The target was a DUF1311 domain-containing protein from Pseudomonadota. Its binding site comprised helical surfaces and adjoining loops, and the binder was a 94-residue miniprotein.

Target sequence: MRTLVLSIFAATACLSTQAFAASNDGTPSERQLRAECSYDATGVKECLQRKQRDSKANLEQAEEKARKTIARWDEDSKYIRITGARLSASNTAFAEYRDAQCAFASSLGGGAIGNALEMRRLACIAELNNRRADQLRDAVSDLPLK

Starting binder: MSRSARDRFSPRQLEDLRRKVEAVARTGTPAGRLYREALEAARDPEDLGDLLPDEAEAFEEARDREQLELVAANYYRDLGDEIRARIRRFRRRR

This is the structural model for those sequences.
């Protein structure tokens, strides 16, 4: 009754400028990251730079966790090696795709000057890294470990 | 250009954007002067949305004066030179 309505409004009001990327809504899109950073006291570009750096750390942590999980997989060493090699190749292909896609996304700004193209690139990288990190965590989540 | 504002916003949202940009333009700050130039270049709210493709969603979502001024200042700082360039290009095409 009053508690339910008050909880919803209070949470929304407290996080109105920071609620664009709710944890239960999945990975924030490029658009959502820019919207969140629009209200950041450090400015849009610096906020996006942080988002990109955080996404890189998130991806690296997920890649390492996946590699370690596969190394501990309760399976024959032959299939552990094959899967580890395929993870490595998949990580390389992702990085190549990400860089190409974000160059394309940035280029949709055309002849824009100043920070415009870089801000497009930063948001693109942040989204793709975070989505890949989630994919990797999900992919190895059910492996039976030794 | 034309696919971004028309495809992204309803006519009501574009009118709301215009009203918010007008409020910033009245402040007499350097940011306000830039947004006044954008208003003068735009012939209608869709033009304004095309001039501010990176900024418009944040302006539309601002719910009070404090948020509006923060967003306007942020985009003036980070994209002010680009906004000026957009206005100049827009005037050449119109």
């Amino acid at each position: 009754m009053r508690t339910l309505v008050l909880s919803i409004f209070a949470a929304t009001a407290c996080l109105s400028t920071q609620a664009f990327a709710a944890s239960n809504d999945g990975t924030p899109s490029e658009r959502q990251l820019r919207a969140e950073c629009s209200y950041d006291a450090t400015g849009v570009k610096e906020c996006l730079q942080r988002k990109q750096r955080d996404s890189k750390a998130n991806l690296e942590q997920a890649e390492e966790k996946a590699r370690k999980t596969i190394a501990r997989w309760d399976e024959d060493s032959k299939y552990i090696r094959i899967t580890g090699a395929r993870l490595s190749a998949s990580n390389t292909a992702f990085a190549e795709y990400r860089d190409a896609q974000c160059a394309f996304a940035s280029s949709l700004g055309g002849g824009a000057i100043g920070n415009a193209l870089e801000m497009r690139r930063l948001a693109c990288i942040a989204e793709l890294n975070n989505r890949r990190a989630d994919q990797l965590r999900d992919a190895v989540s059910d492996l039976p470990l030794k | 250009m034309s696919r971004s504002a028309r495809d992204r916003f309803s006519p009501r949202q574009l009118e709301d954007l215009r009203r918010k940009v007008e409020a910033v333009a009245r402040t007499g700050t350097p940011a306000g002067r830039l947004y006044r130039e954008a208003l003068e270049a735009a012939r209608d709210p869709e033009d304004l949305g095309d001039l501010l493709p990176d900024e418009a969603e944040a302006f539309e979502e601002a719910r009070d004066r404090e948020q509006l001024e923060l967003v306007a200042a942020n985009y003036y700082r980070d994209l002010g030179d680009e906004i000026r360039a957009r206005i100049r290009r827009f005037r050449r095409r119109r």

All structures and binding outcomes below were predicted computationally, and none was measured.

In the starting model, the binder's fifth helix ran past target Ser38 and Tyr39, across Val44 and Lys45, and on to the stretch from Ala112 to Met119. Its fourth helix formed salt bridges with target Arg31 and Arg120. Each mutant was built from and compared with the current lead, initially the starting binder.

## Mutant 1: positions 78 and 82

With serine in place of Asp78 and valine in place of Glu82, predicted binding was sharply reduced. No reliable complex emerged. Binder Asp78 had hydrogen-bonded to the target backbone at Val44 and Lys45, and Glu82 to that of Ile113. Serine is shorter and valine has no hydrogen-bonding side chain, so either mutation could have been responsible.

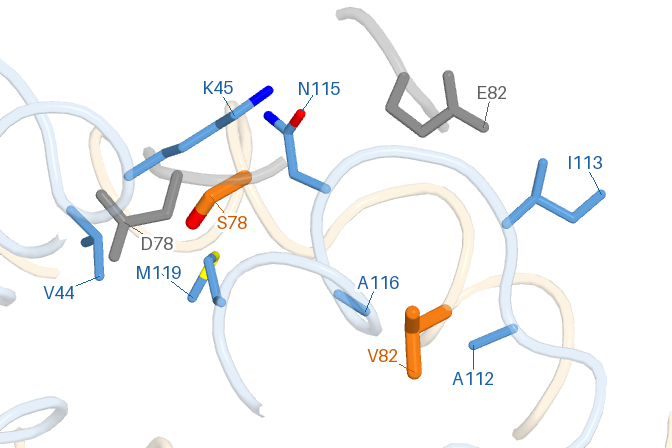
Serine in place of Asp78 and valine in place of Glu82, with old side chains gray, new ones orange and target residues, including Val44, Lys45 and Ile113, blue. Each close-up shows one of several predicted models, with close polar atoms joined by dashes; the discussion ignores those that don't recur across predictions.

## Mutant 2: position 78

Glutamate in place of Asp78 was expected to reduce affinity greatly. The binder could not be placed with confidence, although the charge was conserved. In this background, the extra methylene may have misaligned the carboxylate with the backbone of target Val44 and Lys45.

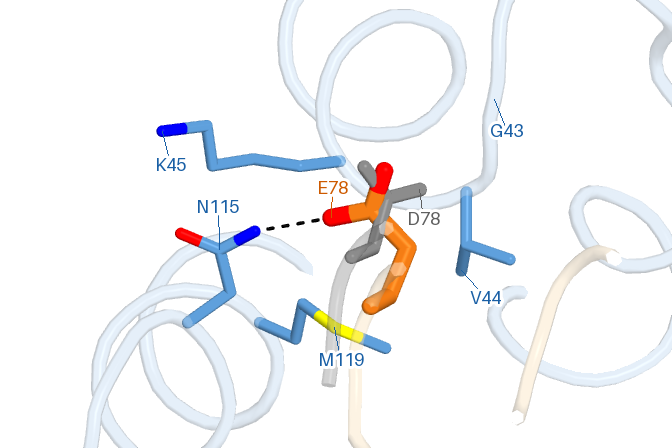
Glutamate in place of Asp78, beside target Val44, Lys45 and Asn115.

## Mutant 3: positions 58, 78 and 85

This mutant combined glycine in place of Ala58, glutamate in place of Asp78 and arginine in place of Ala85, and predicted binding fell steeply. The backbone of binder Ala58 had hydrogen-bonded to target Tyr39, while Ala85 had grazed target Ile113. The new complex was uncertain, and the added mutations evidently did not rescue Glu78.

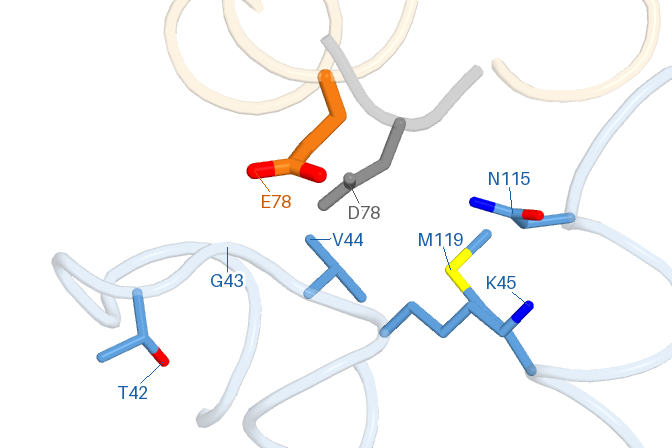
Glutamate in place of Asp78, with target Thr42 through Lys45, Asn115 and Met119.

## Mutant 4: position 75

Arginine in place of Tyr75 strongly reduced predicted binding, leaving no well-defined complex. The binder's tyrosine had hydrogen-bonded to target Ser38 and rested against both Ser38 and Val44. A flexible, charged side chain was probably a poor substitute for an aromatic ring on this partly nonpolar patch.

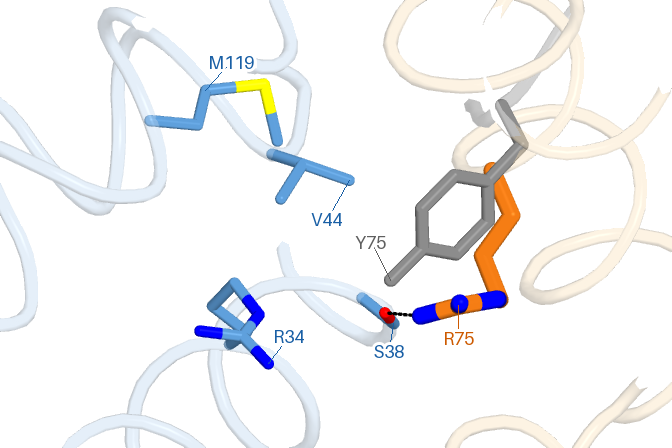
Arginine in place of Tyr75, near target Arg34, Ser38, Val44 and Met119.

## Mutant 5: positions 53, 81 and 85

Glycine in place of both Pro53 and Asp81, with arginine in place of Ala85, was expected to enhance affinity. This mutant became the current lead.

Packing against target Ile113 shifted a helical turn along the binder: Gly81 only brushed it, whereas Arg85 lay against it, as arginine's long aliphatic stem allows. Binder position 53 had no consistent contact before or after. Elsewhere, binder Ala58 gained packing with target Tyr39, and Glu57 lost packing with target Arg31. The gain could not be assigned to any one mutation.

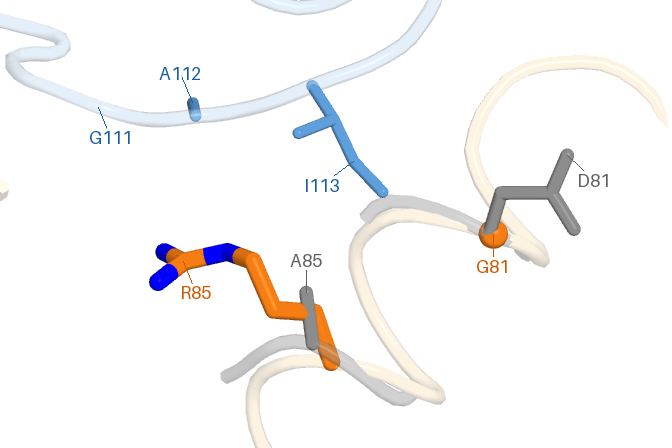
Arginine in place of Ala85 and glycine in place of Asp81, beside target Gly111, Ala112 and Ile113.

## Mutant 6: position 62

With glutamate in place of Ala62, predicted binding was much reduced. The backbone of this binder loop residue had hydrogen-bonded to target Tyr39, which the glutamate scarcely reached. Binder Ala58 also lost its hold on Tyr39, and Asn74 its packing with target Val44, although Glu57 regained packing with target Arg31. The larger, charged side chain may have unsettled the fit around Tyr39.

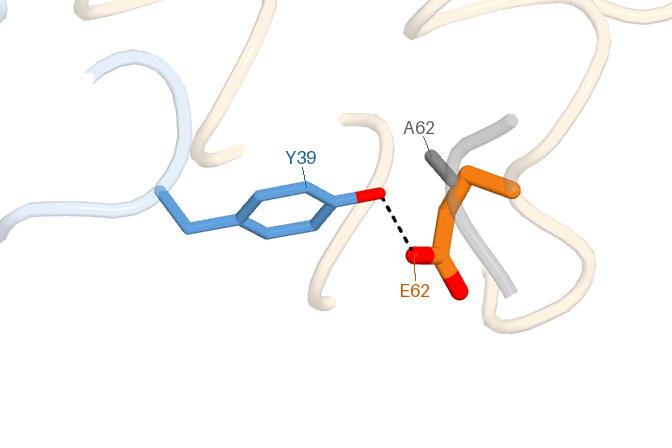
Glutamate in place of Ala62, next to target Tyr39.

## Mutant 7: position 82

Aspartate in place of Glu82 reduced predicted binding. The shorter side chain still met target Ala112 and hydrogen-bonded to the Ile113 backbone, but no longer packed against Ile113. That loss plausibly outweighed a new contact between binder Arg85 and target Gly111.

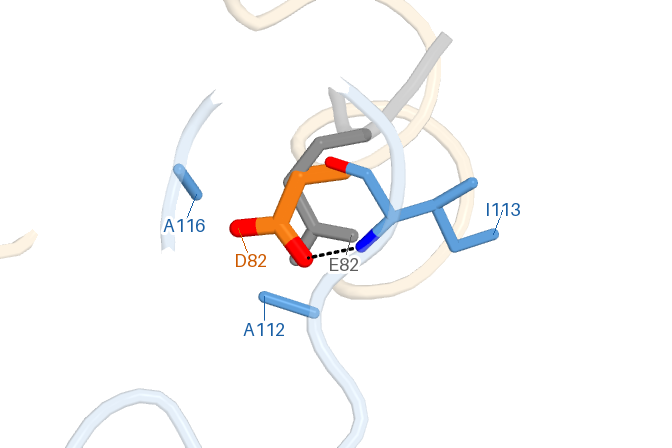
Aspartate in place of Glu82, with target Ala112, Ile113 and Ala116.

## Mutant 8: positions 54 and 75

Phenylalanine in place of Asp54 and asparagine in place of Tyr75 were together expected to reduce affinity severely. No dependable binding mode was found. The first mutation removed the acid paired with target Arg34 and Arg120, and the second removed the ring covering target Ser38 and Val44. Either loss might have sufficed.

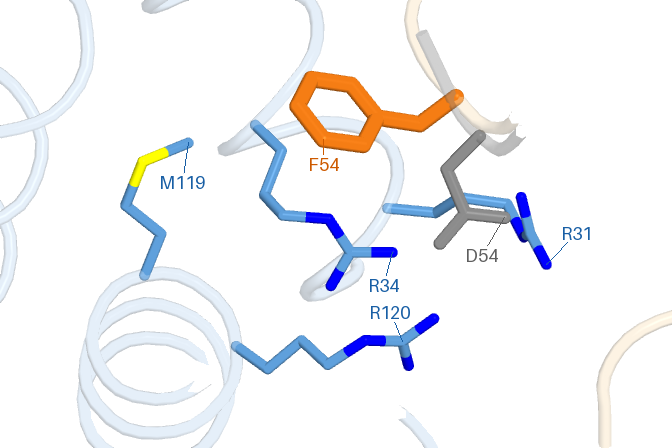
Phenylalanine in place of Asp54, overlaid on the current lead's pose near target Arg31, Arg34 and Arg120.

## Mutant 9: positions 58 and 78

With glycine in place of Ala58 and glutamate in place of Asp78, predicted binding was improved, and both mutations were carried forward.

Binder Glu78 kept the hydrogen bonds to the backbone of target Val44 and Lys45 and added packing against Gly43, Val44 and Met119. Binder Gly58 gave up target Tyr39 for light contact with Ala35 and Ser38. Binder Asp54, Glu61 and Leu79 gained packing with target Arg34, Ala35 and Asn115, respectively, while Tyr75 lost its hydrogen bond to target Ser38.

This sequence differed from mutant 3 only by Gly53 and Gly81. One or both may have let the binder settle so that the longer acid fitted.

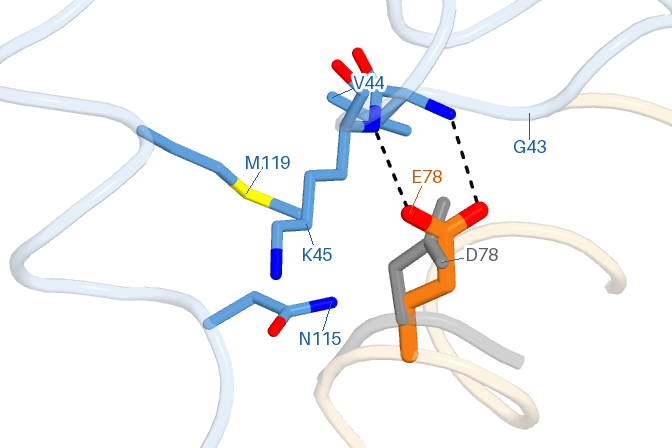
Glutamate in place of Asp78, among target Gly43, Val44, Lys45 and Met119.

## Mutant 10: positions 61, 79 and 85

Leucine in place of Glu61, glutamine in place of Leu79 and glutamate in place of Arg85 greatly reduced predicted binding. The binder's placement became uncertain. Its Leu79 had nestled against target Asn115, Ala116 and Met119, a largely nonpolar patch that may have disfavored glutamine. However, the residues facing target Ala35 and Ile113 changed too, so the cause was unresolved.

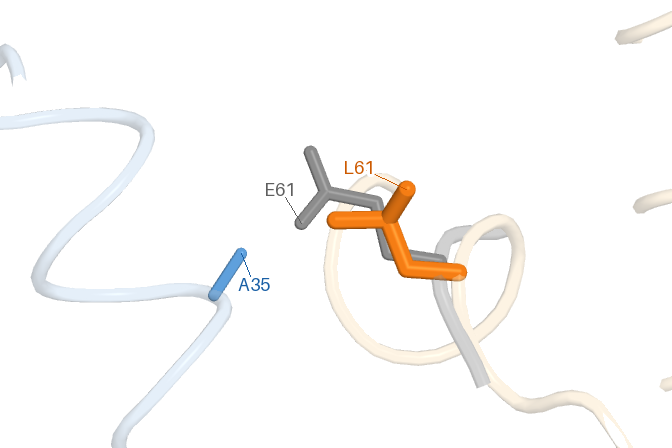
Leucine in place of Glu61, overlaid on the current lead's pose beside target Ala35.

## Mutant 11: positions 67 and 71

Pairing phenylalanine in place of Gln67 with threonine in place of Val71 caused a large drop in predicted affinity. Both original binder residues had leaned on target Tyr39, and Val71 also on Ser38. Added bulk at 67 or polarity at 71 may have disrupted this cluster, but there was no trustworthy complex to inspect.

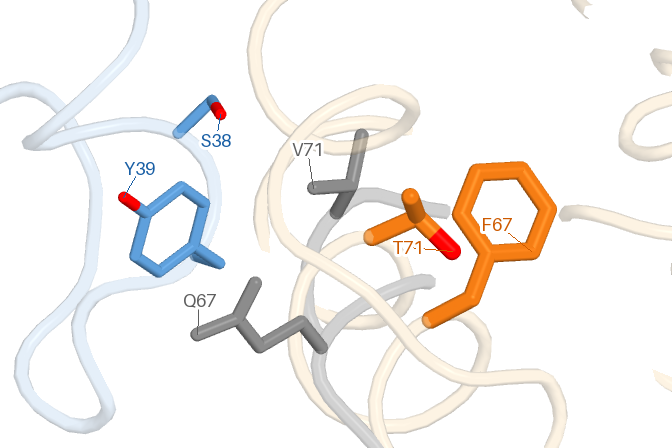
Phenylalanine in place of Gln67 and threonine in place of Val71, overlaid on the current lead's pose with target Ser38 and Tyr39.

## Mutant 12: positions 3, 78 and 79

This mutant carried tyrosine in place of Arg3, asparagine in place of Glu78 and methionine in place of Leu79. Predicted binding was sharply reduced, with no convincing docked arrangement. Binder Arg3 had lacked a stable contact, making the other mutations likelier causes. A neutral amide may have held the backbone of target Val44 and Lys45 less well than a carboxylate, and methionine may have fitted less snugly against target Ala116 and Met119.

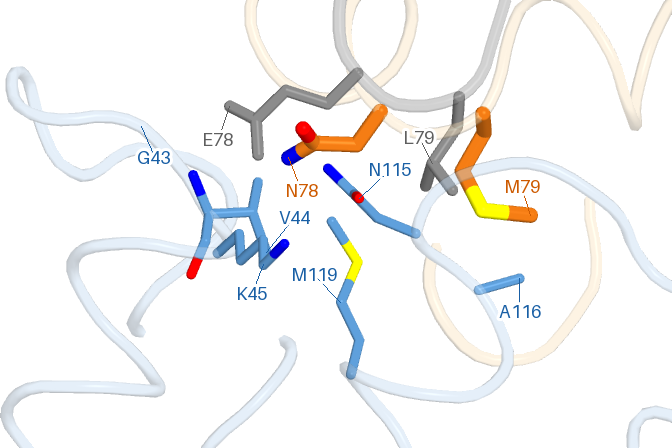
Asparagine in place of Glu78 and methionine in place of Leu79, overlaid on the current lead's pose near target Val44, Lys45, Ala116 and Met119.

## Mutant 13: positions 70 and 78

Glutamine in place of Leu70 with aspartate in place of Glu78 left predicted binding essentially unchanged, and the current lead was retained. Binder Gln70 still lay against target Tyr39. Binder Asp78 kept the hydrogen bonds to target Val44 and Lys45, giving up glutamate's packing but bonding through its own backbone to target Asn115.

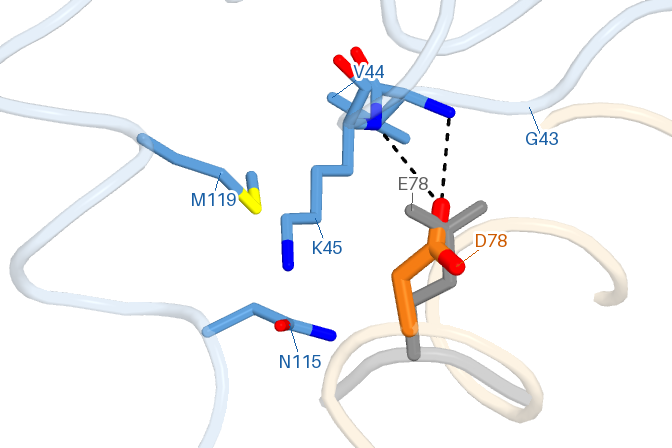
Aspartate in place of Glu78, beside target Val44, Lys45 and Asn115.

## Mutant 14: position 70

On its own, glutamine in place of Leu70 was expected to reduce affinity greatly. Contact with target Tyr39 persisted, while binder Leu79 lost packing with target Asn115 and binder Asp54 gained a salt bridge to target Arg31. These modest shifts did not explain so large a loss. Comparison with mutant 13 indicated that Gln70 was tolerated alongside Asp78 but not Glu78.

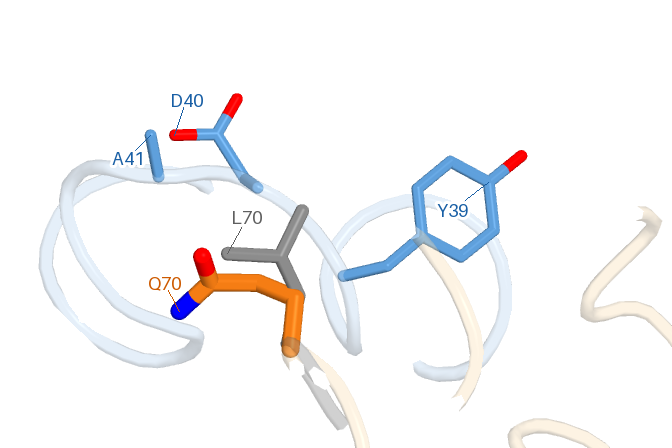
Glutamine in place of Leu70, with target Tyr39, Asp40 and Ala41.

## Mutant 15: position 61

Glycine in place of Glu61 improved predicted binding, and the mutant became the current lead. Binder Glu61 had rested on target Ala35, whereas glycine made no persistent contact. Farther away, binder Glu78 gained a hydrogen bond to target Asn115. Removing the side chain may have allowed better seating, though the local contacts offered no direct explanation.

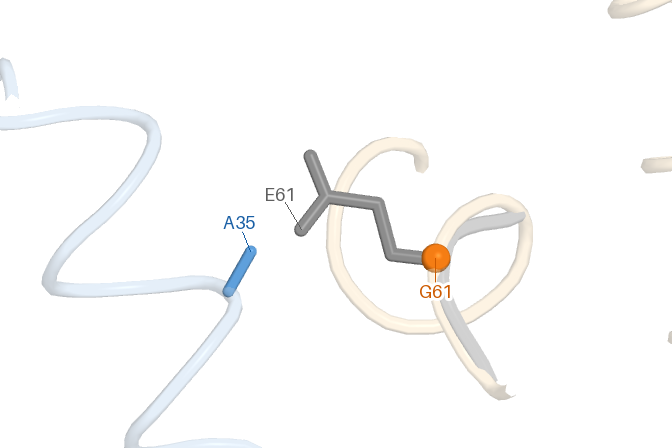
Glycine in place of Glu61, next to target Ala35.

## Mutant 16: positions 70, 71 and 75

With glutamine in place of Leu70, phenylalanine in place of Val71 and threonine in place of Tyr75, predicted binding was severely reduced. The complex could not be modelled reliably. All three original binder residues had covered the target surface formed by Ser38, Tyr39 and Val44, and changing their size and polarity together probably spoiled that fit.

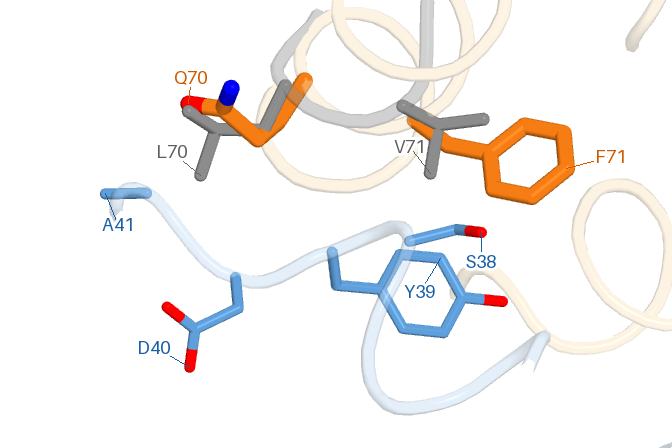
Glutamine in place of Leu70 and phenylalanine in place of Val71, near target Ser38 through Ala41.

## Final design and target preferences

Mutant 15 was the best design overall, with a confidently modelled interface and predicted binding far above that of the start. It carried glycine in place of Pro53, Ala58, Glu61 and Asp81, glutamate in place of Asp78, and arginine in place of Ala85.

Final binder: MSRSARDRFSPRQLEDLRRKVEAVARTGTPAGRLYREALEAARDPEDLGDLLGDEAEGFEGARDREQLELVAANYYRELGGEIRRRIRRFRRRR

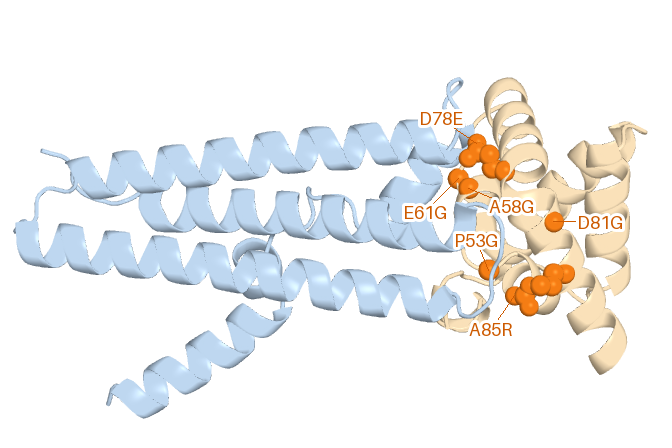
The final complex, with the target pale blue, the binder pale orange and side chains that differ from the start shown as orange spheres.

The predictions favored an interface carried by the binder's fifth helix. Binder Gln67, Leu70 and Val71 gathered around target Tyr39, Asn74 bonded to the target backbone at Ser38 and Asp40, and the Tyr75 ring covered target Ser38 and Val44. Nonpolar Leu79 met target Ala116 and Met119.

Acids supplied the main polar anchors. A carboxylate was favored at binder position 78, facing the backbone of target Val44 and Lys45, with the preferred length depending on the surrounding sequence. Glutamate was preferred to aspartate at 82, beside target Ile113, and binder Asp54 and Glu57 paired with the target's arginines. Glycines featured in every gain, although only Gly61 was tested alone.

The predictions disfavored glutamate at binder position 62, glutamine at 70 alongside Glu78, and every tested replacement of Tyr75. Mutants altering binder Asp54, Gln67, Val71 or Leu79, or removing the charge at 78, also fared poorly, but always carried other mutations as well.